The target was the bacterial protein annotated as transcriptional regulator DIP2311-like C-terminal domain-containing protein, possibly one domain of it: MAKVQLNERQLKVIKRMLQTDIKGFEGGISAKKYMSITSTSKATATRDLQHMFAIKALKQIGSGRSVRYELNL

The starting binder was a nanobody: QVQLQESGGGLVQAGGSLRLSCTYSGQGAEILAVGWFRQAPGKERETVATIRMATGYAQYADAVKGRFTISRDNAKDTVYLEMNSLKPEDTAVYYCASLSLLPGNYLTENWGQGTQVTVSS

Computed backbone of the complex, before any changes:
């Protein structure tokens, strides 16, 4: 991953994931949790998460209704 | 921008110990996470350990759990990898890398140049 600009919602979530020890983010973040943190629609949350996955800032875990994202270190 | 430099590699006999250091710098950067990675000849680079800089939360590869410890010293801008009970299989070039936030909401990944660790039997 090179240098990538994030929007304010994406930054908030990235910082929350890195500043929380375990609880709330163990096993990654779902679209529902993203919506709760950012107060945005499901469509926006899905788009933001897919963007971070496409630029390799996040990796995808699981599939279908169980899909989640973790930091891709 | 963010710069990282590893040190502390060398030759050690099996069962021995080494401590690697990763010193980081970067005006205006917020270092979010640091990791240690290793690559042996002919193999893919693999994650060894990572640490979240805000909390100190650490994660380890199964192959090194119980033998390696990642830690940070924010006063010295340094992350360490303490390696104990070393095995020949630990022989590799060890890299540190950071995930960092720069002004303007840029997320960036930066790598050091690597330090050789050789474990003889």
């Amino acid at each position: 991953m090179a240098k990538v600009q994030l929007n304010e919602r994406q930054l908030k979530v990235i910082k929350r994931m890195l500043q929380t020890d375990i609880k709330g983010f163990e096993g990654g973040i779902s679209a529902k949790k993203y919506m709760s943190i950012t107060s945005t629609s499901k469509a926006t949350a899905t788009r933001d998460l897919q963007h971070m996955f496409a630029i390799k800032a996040l990796k995808q875990i699981g599939s279908g209704r169980s899909v989640r994202y973790e930091l891709n270190l | 921008q963010v710069q990282l430099q590893e040190s502390g590699g060398g030759l050690v006999q099996a069962g021995g110990s080494l401590r690697l250091s990763c010193t980081y710098s970067g005006q205006g950067a917020e270092i979010l996470a640091v990791g240690w990675f290793r690559q042996a000849p002919g193999k893919e680079r693999e994650t060894v350990a990572t640490i979240r800089m805000a909390t100190g939360y650490a994660q380890y590869a199964d192959a090194v759990k119980g033998r390696f410890t990642i830690s940070r010293d924010n006063a010295k801008d340094t992350v360490y990898l303490e390696m104990n009970s070393l095995k020949p299989e630990d022989t590799a070039v060890y890299y540190c890398a950071s995930l960092s936030l720069l002004p303007g909401n840029y997320l960036t990944e930066n790598w050091g140049q690597g330090t050789q660790v050789t474990v003889s039997s």

The site had three parts. The nanobody's CDR3 ran along the target's N-terminal segment, M1 to L6, with backbone hydrogen bonds. All three CDRs met the target helix spanning L11 to I22, and binder A33, F37, T50 and L99 surrounded the target's C-terminal residue, L73.

All structures and outcomes here come from computation, not experiment. Residues are numbered sequentially along each chain, not by an antibody scheme. Each trial made one or more swaps in the template, the best design up to that point, and was compared with it.

## Trial 1: E109F

Binder E109, in CDR3, lay against target M1 and hydrogen-bonded to its backbone. With phenylalanine there, predicted affinity was about the same, and the swap was not kept. The ring left M1 for target L73, perhaps trading one modest contact for another.

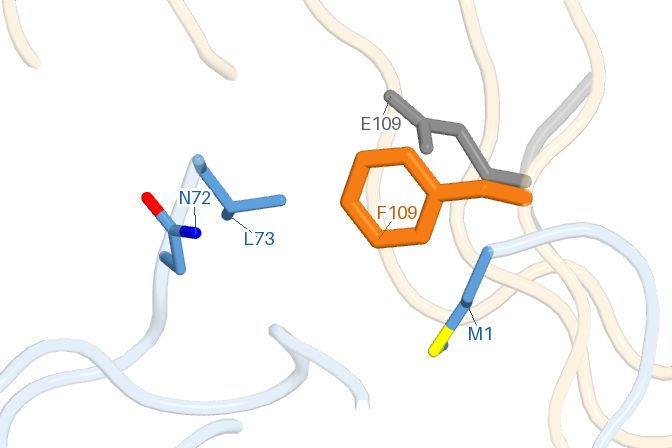
Swap E109F with target M1, N72 and L73, showing the old side chain in gray, the new in orange and the target's residues in blue. The close-ups each come from a single predicted structure, whose polar contacts are dashed; the discussion ignores those that don't recur across predictions.

## Trial 2: L101F

In CDR3, L101 rested on L11 of the target helix. The phenylalanine variant ranked level with the template and was set aside. Its ring reached target K15 as well as L11, and binder residues 106, 108 and 109 gained contacts with the target's N-terminal segment. Either hydrophobic side chain seemed adequate here.

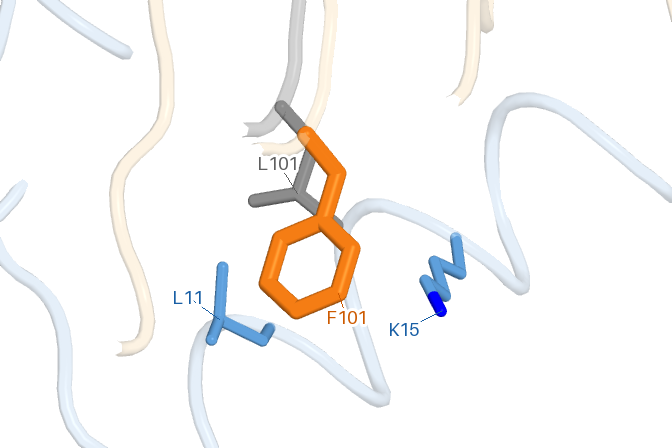
Swap L101F beside target L11 and K15.

## Trial 3: G104M

CDR3 residue G104 made a backbone hydrogen bond to target Q5. Methionine left predicted affinity essentially unchanged, so glycine stayed. The bond survived and the new side chain found no partner, suggesting that this position worked through its backbone.

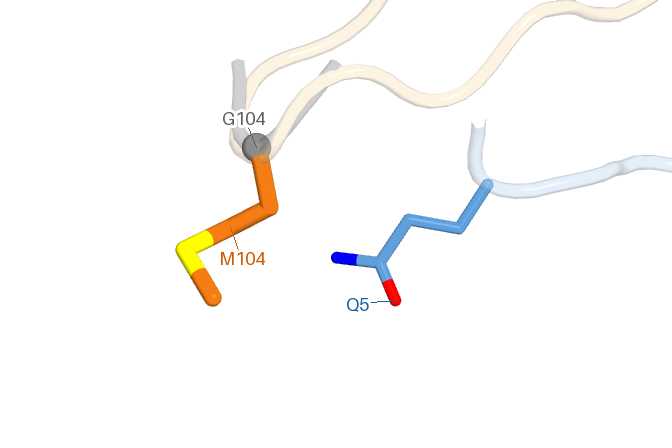
Swap G104M beside target Q5.

## Trial 4: A97Y

A97, at the base of CDR3, had no consistent contact with the target. Predicted affinity was higher with tyrosine, and this design became the template. Y97 reached target L73, while binder T108 gained a contact with target K3. The large ring probably helped bury a leucine that alanine was too short to reach.

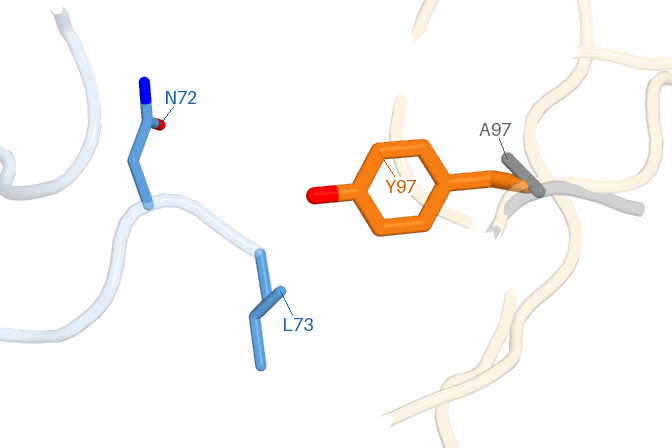
Swap A97Y with target N72 and L73.

## Trial 5: A33P

In the new template, A33 of CDR1 only grazed target L18 and L73. The proline variant ranked far lower and was discarded. P33 actually sat more closely against both leucines, so the contacts did not explain the loss. Proline restricts the backbone and lacks an amide hydrogen, which may have strained the start of the strand following CDR1.

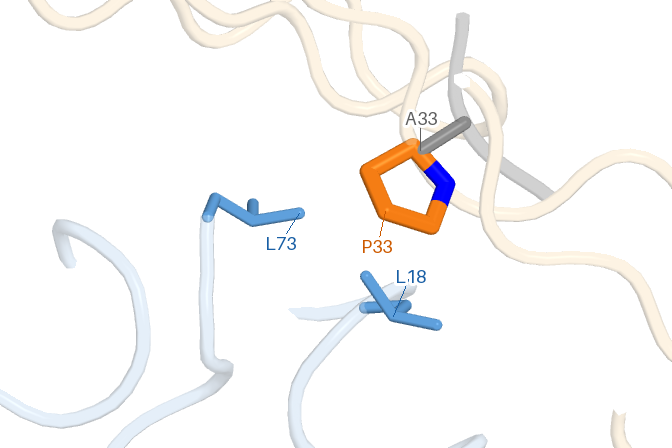
Swap A33P with target L18 and L73.

## Trial 6: L99V and Y106S

Both swaps were in CDR3, where L99 lightly touched target L18 and L73, and Y106 lay across target K3, V4 and Q5. Predicted affinity was much lower, and neither was kept. V99 retained only a faint contact with L73, S106 merely brushed the tyrosine's three partners, and binder R52 lost target I22. Shrinking two side chains probably thinned the interface, though their shares could not be separated.

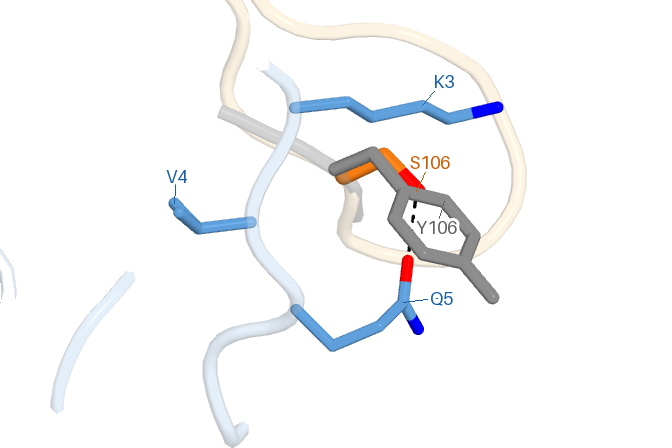
Swap Y106S with target K3, V4 and Q5.

## Trial 7: Y106T

This time Y106, covering target K3 to Q5, was changed alone. Threonine ranked about even with tyrosine, which remained in the template. T106 held only K3, and binder R52 again lost target I22. The aromatic ring thus appeared dispensable, perhaps because threonine's branched side chain suits an extended backbone.

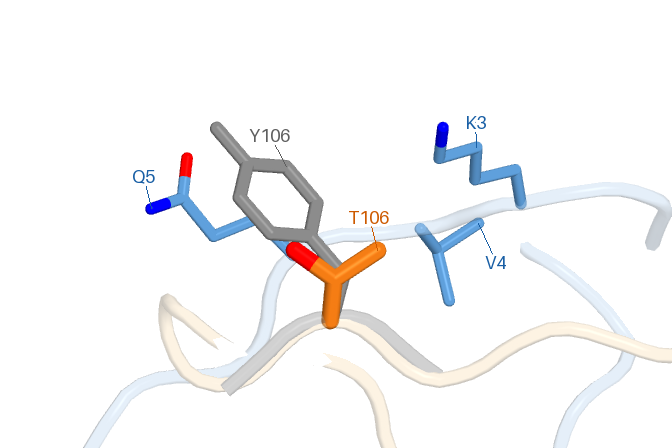
Swap Y106T with target K3, V4 and Q5.

## Trial 8: L32F and Y97A

L32 in CDR1 leaned on target L18, and Y97 on target L73. The double swap ranked far below the template and was dropped. F32 spread over target I14, K15 and L18, but A97 lost L73, and the salt bridge from binder E30 to target K15 disappeared. Undoing trial 4 likely explained part of the fall, and crowding by F32 may have added to it.

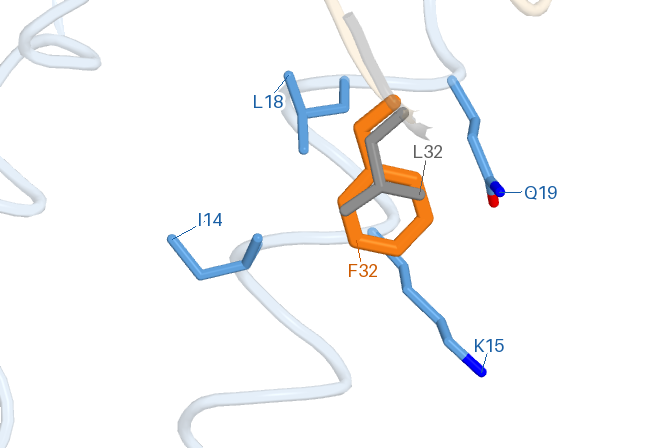
Swap L32F with target I14, K15, L18 and Q19.

## Trial 9: L99F and N110W

L99 had only glancing contact with target L18 and L73, while N110, late in CDR3, had no stable partner on the target. Predicted affinity was lower for the pair, so the template stood. F99 pressed more firmly on both leucines, and W110 still made no lasting contact. The contacts did not account for the loss, which could have come from either bulky residue.

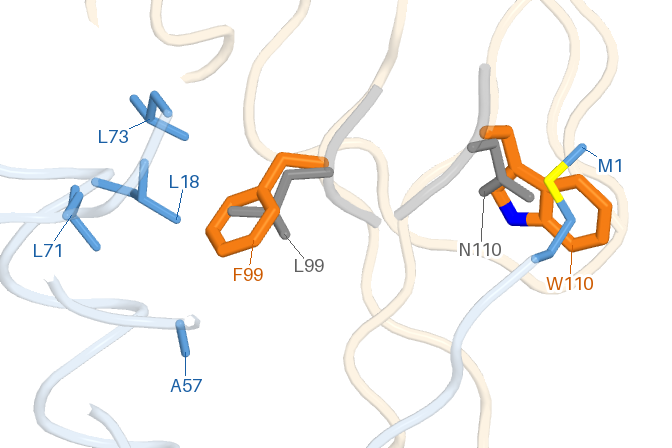
Swaps L99F and N110W with target M1, L18, A57, L71 and L73.

## Trial 10: Y106K

Lysine replaced the tyrosine lying over target K3, V4 and Q5. The design ranked lower and was not carried forward. K106 lost K3 and only skimmed V4 and Q5. Since neutral threonine had been tolerated, a plausible cause was a flexible, positive side chain placed next to the target's own lysine.

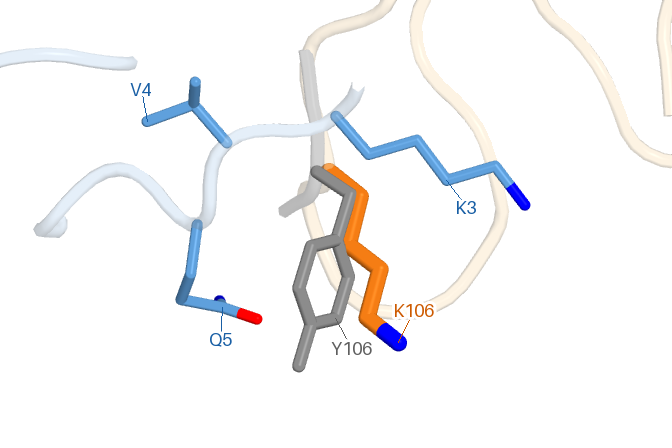
Swap Y106K with target K3, V4 and Q5.

## Trial 11: Y97N

Y97, in contact with target L73, became asparagine. This gave a lower predicted affinity, and tyrosine was retained. N97 made no consistent target contact, and although binder A33 moved closer to L73, binder R52 lost target I22. A short polar side chain was evidently a poor substitute for the ring beside a leucine.

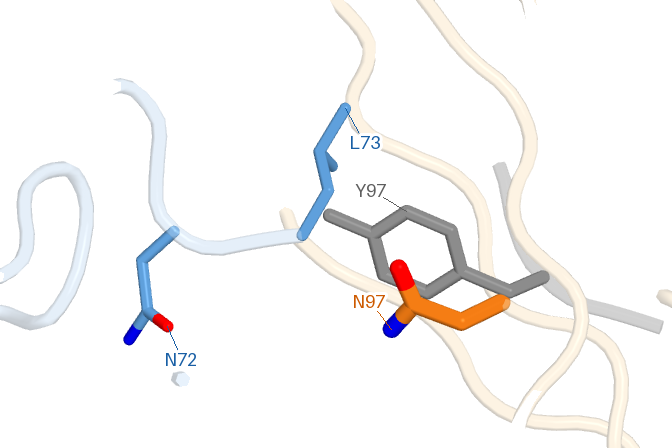
Swap Y97N with target N72 and L73.

## Trial 12: A33L and E109R

Both old residues were marginal in this template, with A33 grazing target L18 and L73, and E109 grazing target M1 and A2. Together the swaps ranked higher, and both entered the template. L33 settled against the two leucines, adding hydrophobic bulk without proline's backbone constraint. R109 hydrogen-bonded to the backbones of target K56 and N72, a natural role for a long hydrogen-bond donor. Either swap, or both, could have produced the gain.

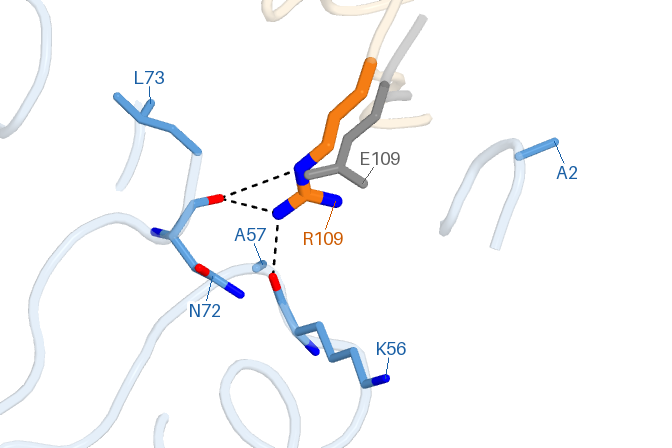
Swap E109R with target A2, K56, A57, N72 and L73.

## Trial 13: L101F and Y106L

L101 now touched target L11 and K15, and Y106 touched target K3 and Q5. Predicted affinity hardly moved, and the pair was not adopted. F101 added target L6 and I14, while L106 kept only Q5, with binder L102 picking up K3. Gains and losses may have cancelled, though earlier trials had also shown some tolerance at each position.

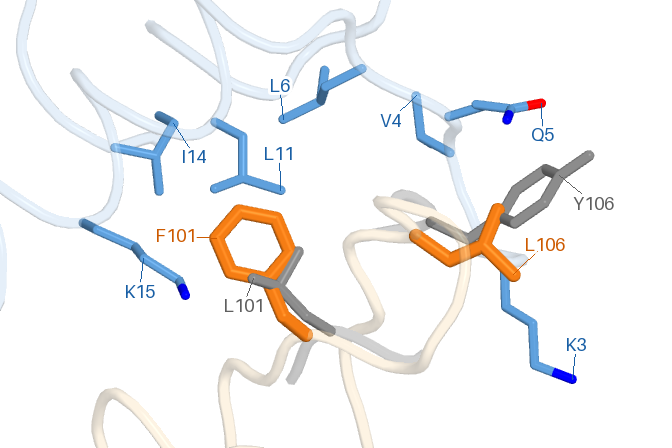
Swaps L101F and Y106L with target K3, V4, Q5, L6, L11, I14 and K15.

## Trial 14: L107Y

L107 in CDR3 paired its backbone with that of target V4 and rested its side chain on target L6. Tyrosine ranked much the same, so leucine stayed. Y107 preserved both contacts and added target I14 and A57. Elsewhere, binder E30 gained a hydrogen bond to target Q19 and binder Y57 lost target D21. The shared backbone bond may have mattered more than the extra reach.

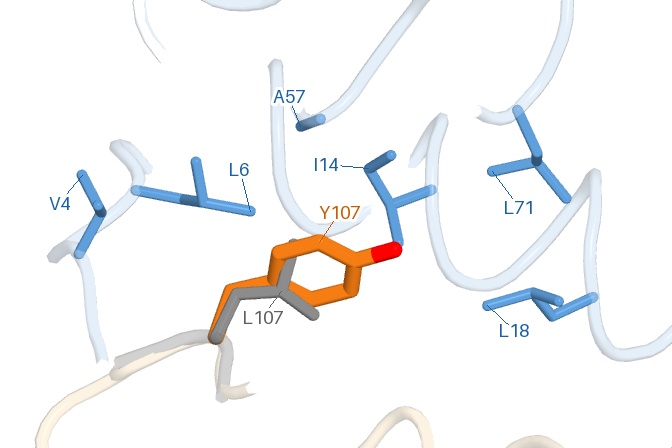
Swap L107Y with target V4, L6, I14, L18, A57 and L71.

## Trial 15: L32G

Glycine removed the CDR1 side chain that leaned on target L18. Predicted affinity was higher, making this the new template. G32 scarcely met L18, binder L33 lost it too, and the E30 salt bridge to target K15 went. In exchange, binder R52 gained a hydrogen bond to the backbone of target T20, while binder L99 and L107 gained target L71 and V4, respectively. Less bulk or more flexibility probably let the binder reseat, consistent with the poor result of the pair containing F32.

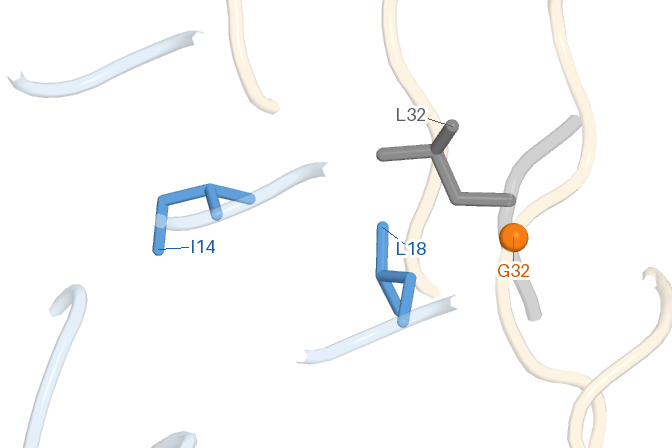
Swap L32G with target I14 and L18.

## Trial 16: R109G

R109 hydrogen-bonded to the backbones of target K56 and N72, and both touched and backbone-paired with target A2. With glycine, the ranking was about unchanged, and arginine was kept. G109 had just a slight contact with target M1, while binder L107 gained target M1 and I14 but lost its side-chain contact with V4. The arginine's bonds appeared to add little overall. That hinted that A33L had mattered more in trial 12, although it was never tested alone.

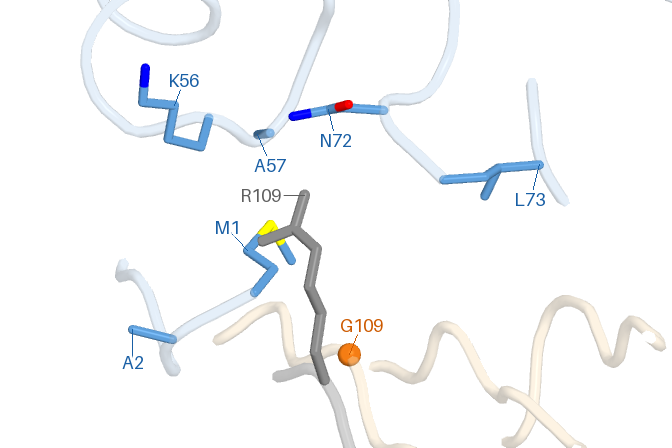
Swap R109G with target M1, A2, K56, A57, N72 and L73.

## Trial 17: L99W and N105V

L99 sat against target L71. N105, also in CDR3, paired with the backbone of target L6, hydrogen-bonded to target E8 and touched target L11. Predicted affinity was far lower, and both swaps were rejected. W99 shifted to target L18, A57 and N72, and V105 kept the L6 pairing but could not bond to E8. The hydrogen bonds from binder G104 to target Q5 and binder R52 to target T20 also vanished. Tryptophan's bulk, the lost polar side chain, or both may have unsettled the fit.

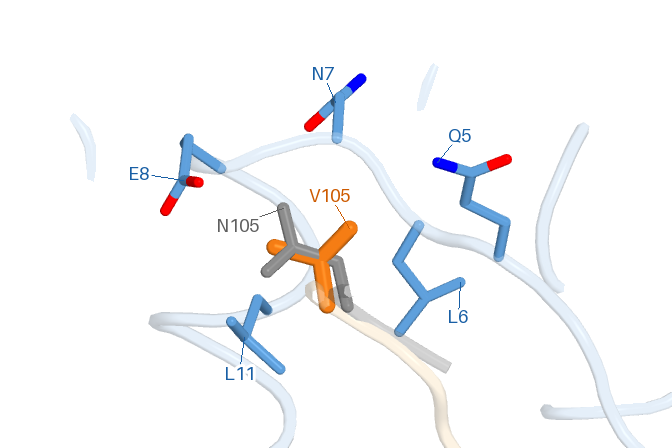
Swap N105V with target Q5, L6, N7, E8 and L11.

## Trial 18: Y97G

Y97, still against target L73, was cut back to glycine. The variant ranked lower, and the template was retained. G97 was left with minimal contact, and new contacts from binder L33 to target L71 and binder R109 to L73 apparently did not compensate. As with asparagine, losing the ring probably left L73 less well enclosed.

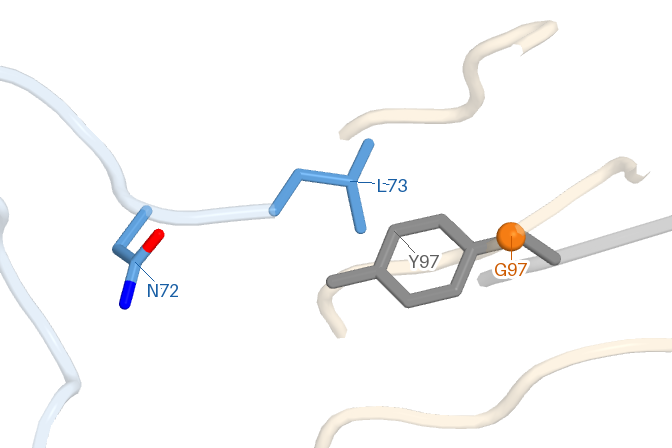
Swap Y97G with target N72 and L73.

## The resulting design

The overall best was the template from trial 15, carrying L32G, A33L, A97Y and E109R. It ranked far higher than the starting nanobody, and its interface was predicted with confidence.

Its sequence was: QVQLQESGGGLVQAGGSLRLSCTYSGQGAEIGLVGWFRQAPGKERETVATIRMATGYAQYADAVKGRFTISRDNAKDTVYLEMNSLKPEDTAVYYCYSLSLLPGNYLTRNWGQGTQVTVSS

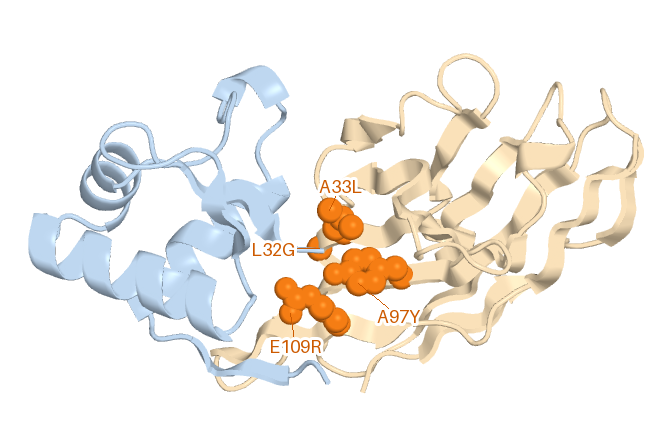
The whole final complex, with the target in pale blue, the binder in pale orange and the side chains that differ from the start as orange spheres.

## What the predictions favored

The clearest preference was for a hydrophobic enclosure around target L73, formed by binder L33, F37 and Y97. Tyrosine at 97 outranked alanine, asparagine and glycine in single swaps. In CDR1, the predictions favored glycine over leucine at 32 and strongly disfavored proline at 33. Leucine was the safest choice at 99, since valine, phenylalanine and tryptophan each appeared in a lower-ranking pair, though none was tried alone.

Along the target's N-terminal segment, CDR3 relied on backbone hydrogen bonds from binder positions 104, 105 and 107 to target Q5, L6 and V4. Several side chains could vary, with glycine or methionine at 104, tyrosine or threonine at 106, leucine or tyrosine at 107, and a wide range at 109. Lysine at 106 was disfavored. Serine at 106 and valine at 105 were suspect, but only as members of pairs, so N105 and its bond to target E8 seemed worth preserving.

On the helix, target L11 and K15 accepted leucine or phenylalanine at binder 101. Binder R52 bonded to the backbones of target M17 and T20, with binder T55 and Y57 covering target Q19, D21 and I22, although these CDR2 positions were never varied. The E30 salt bridge was dispensable, and added contacts often brought no predicted gain. Overall, the predictions favored filling the space around L73, leaving room at position 32 and keeping the CDR3 backbone pairing intact.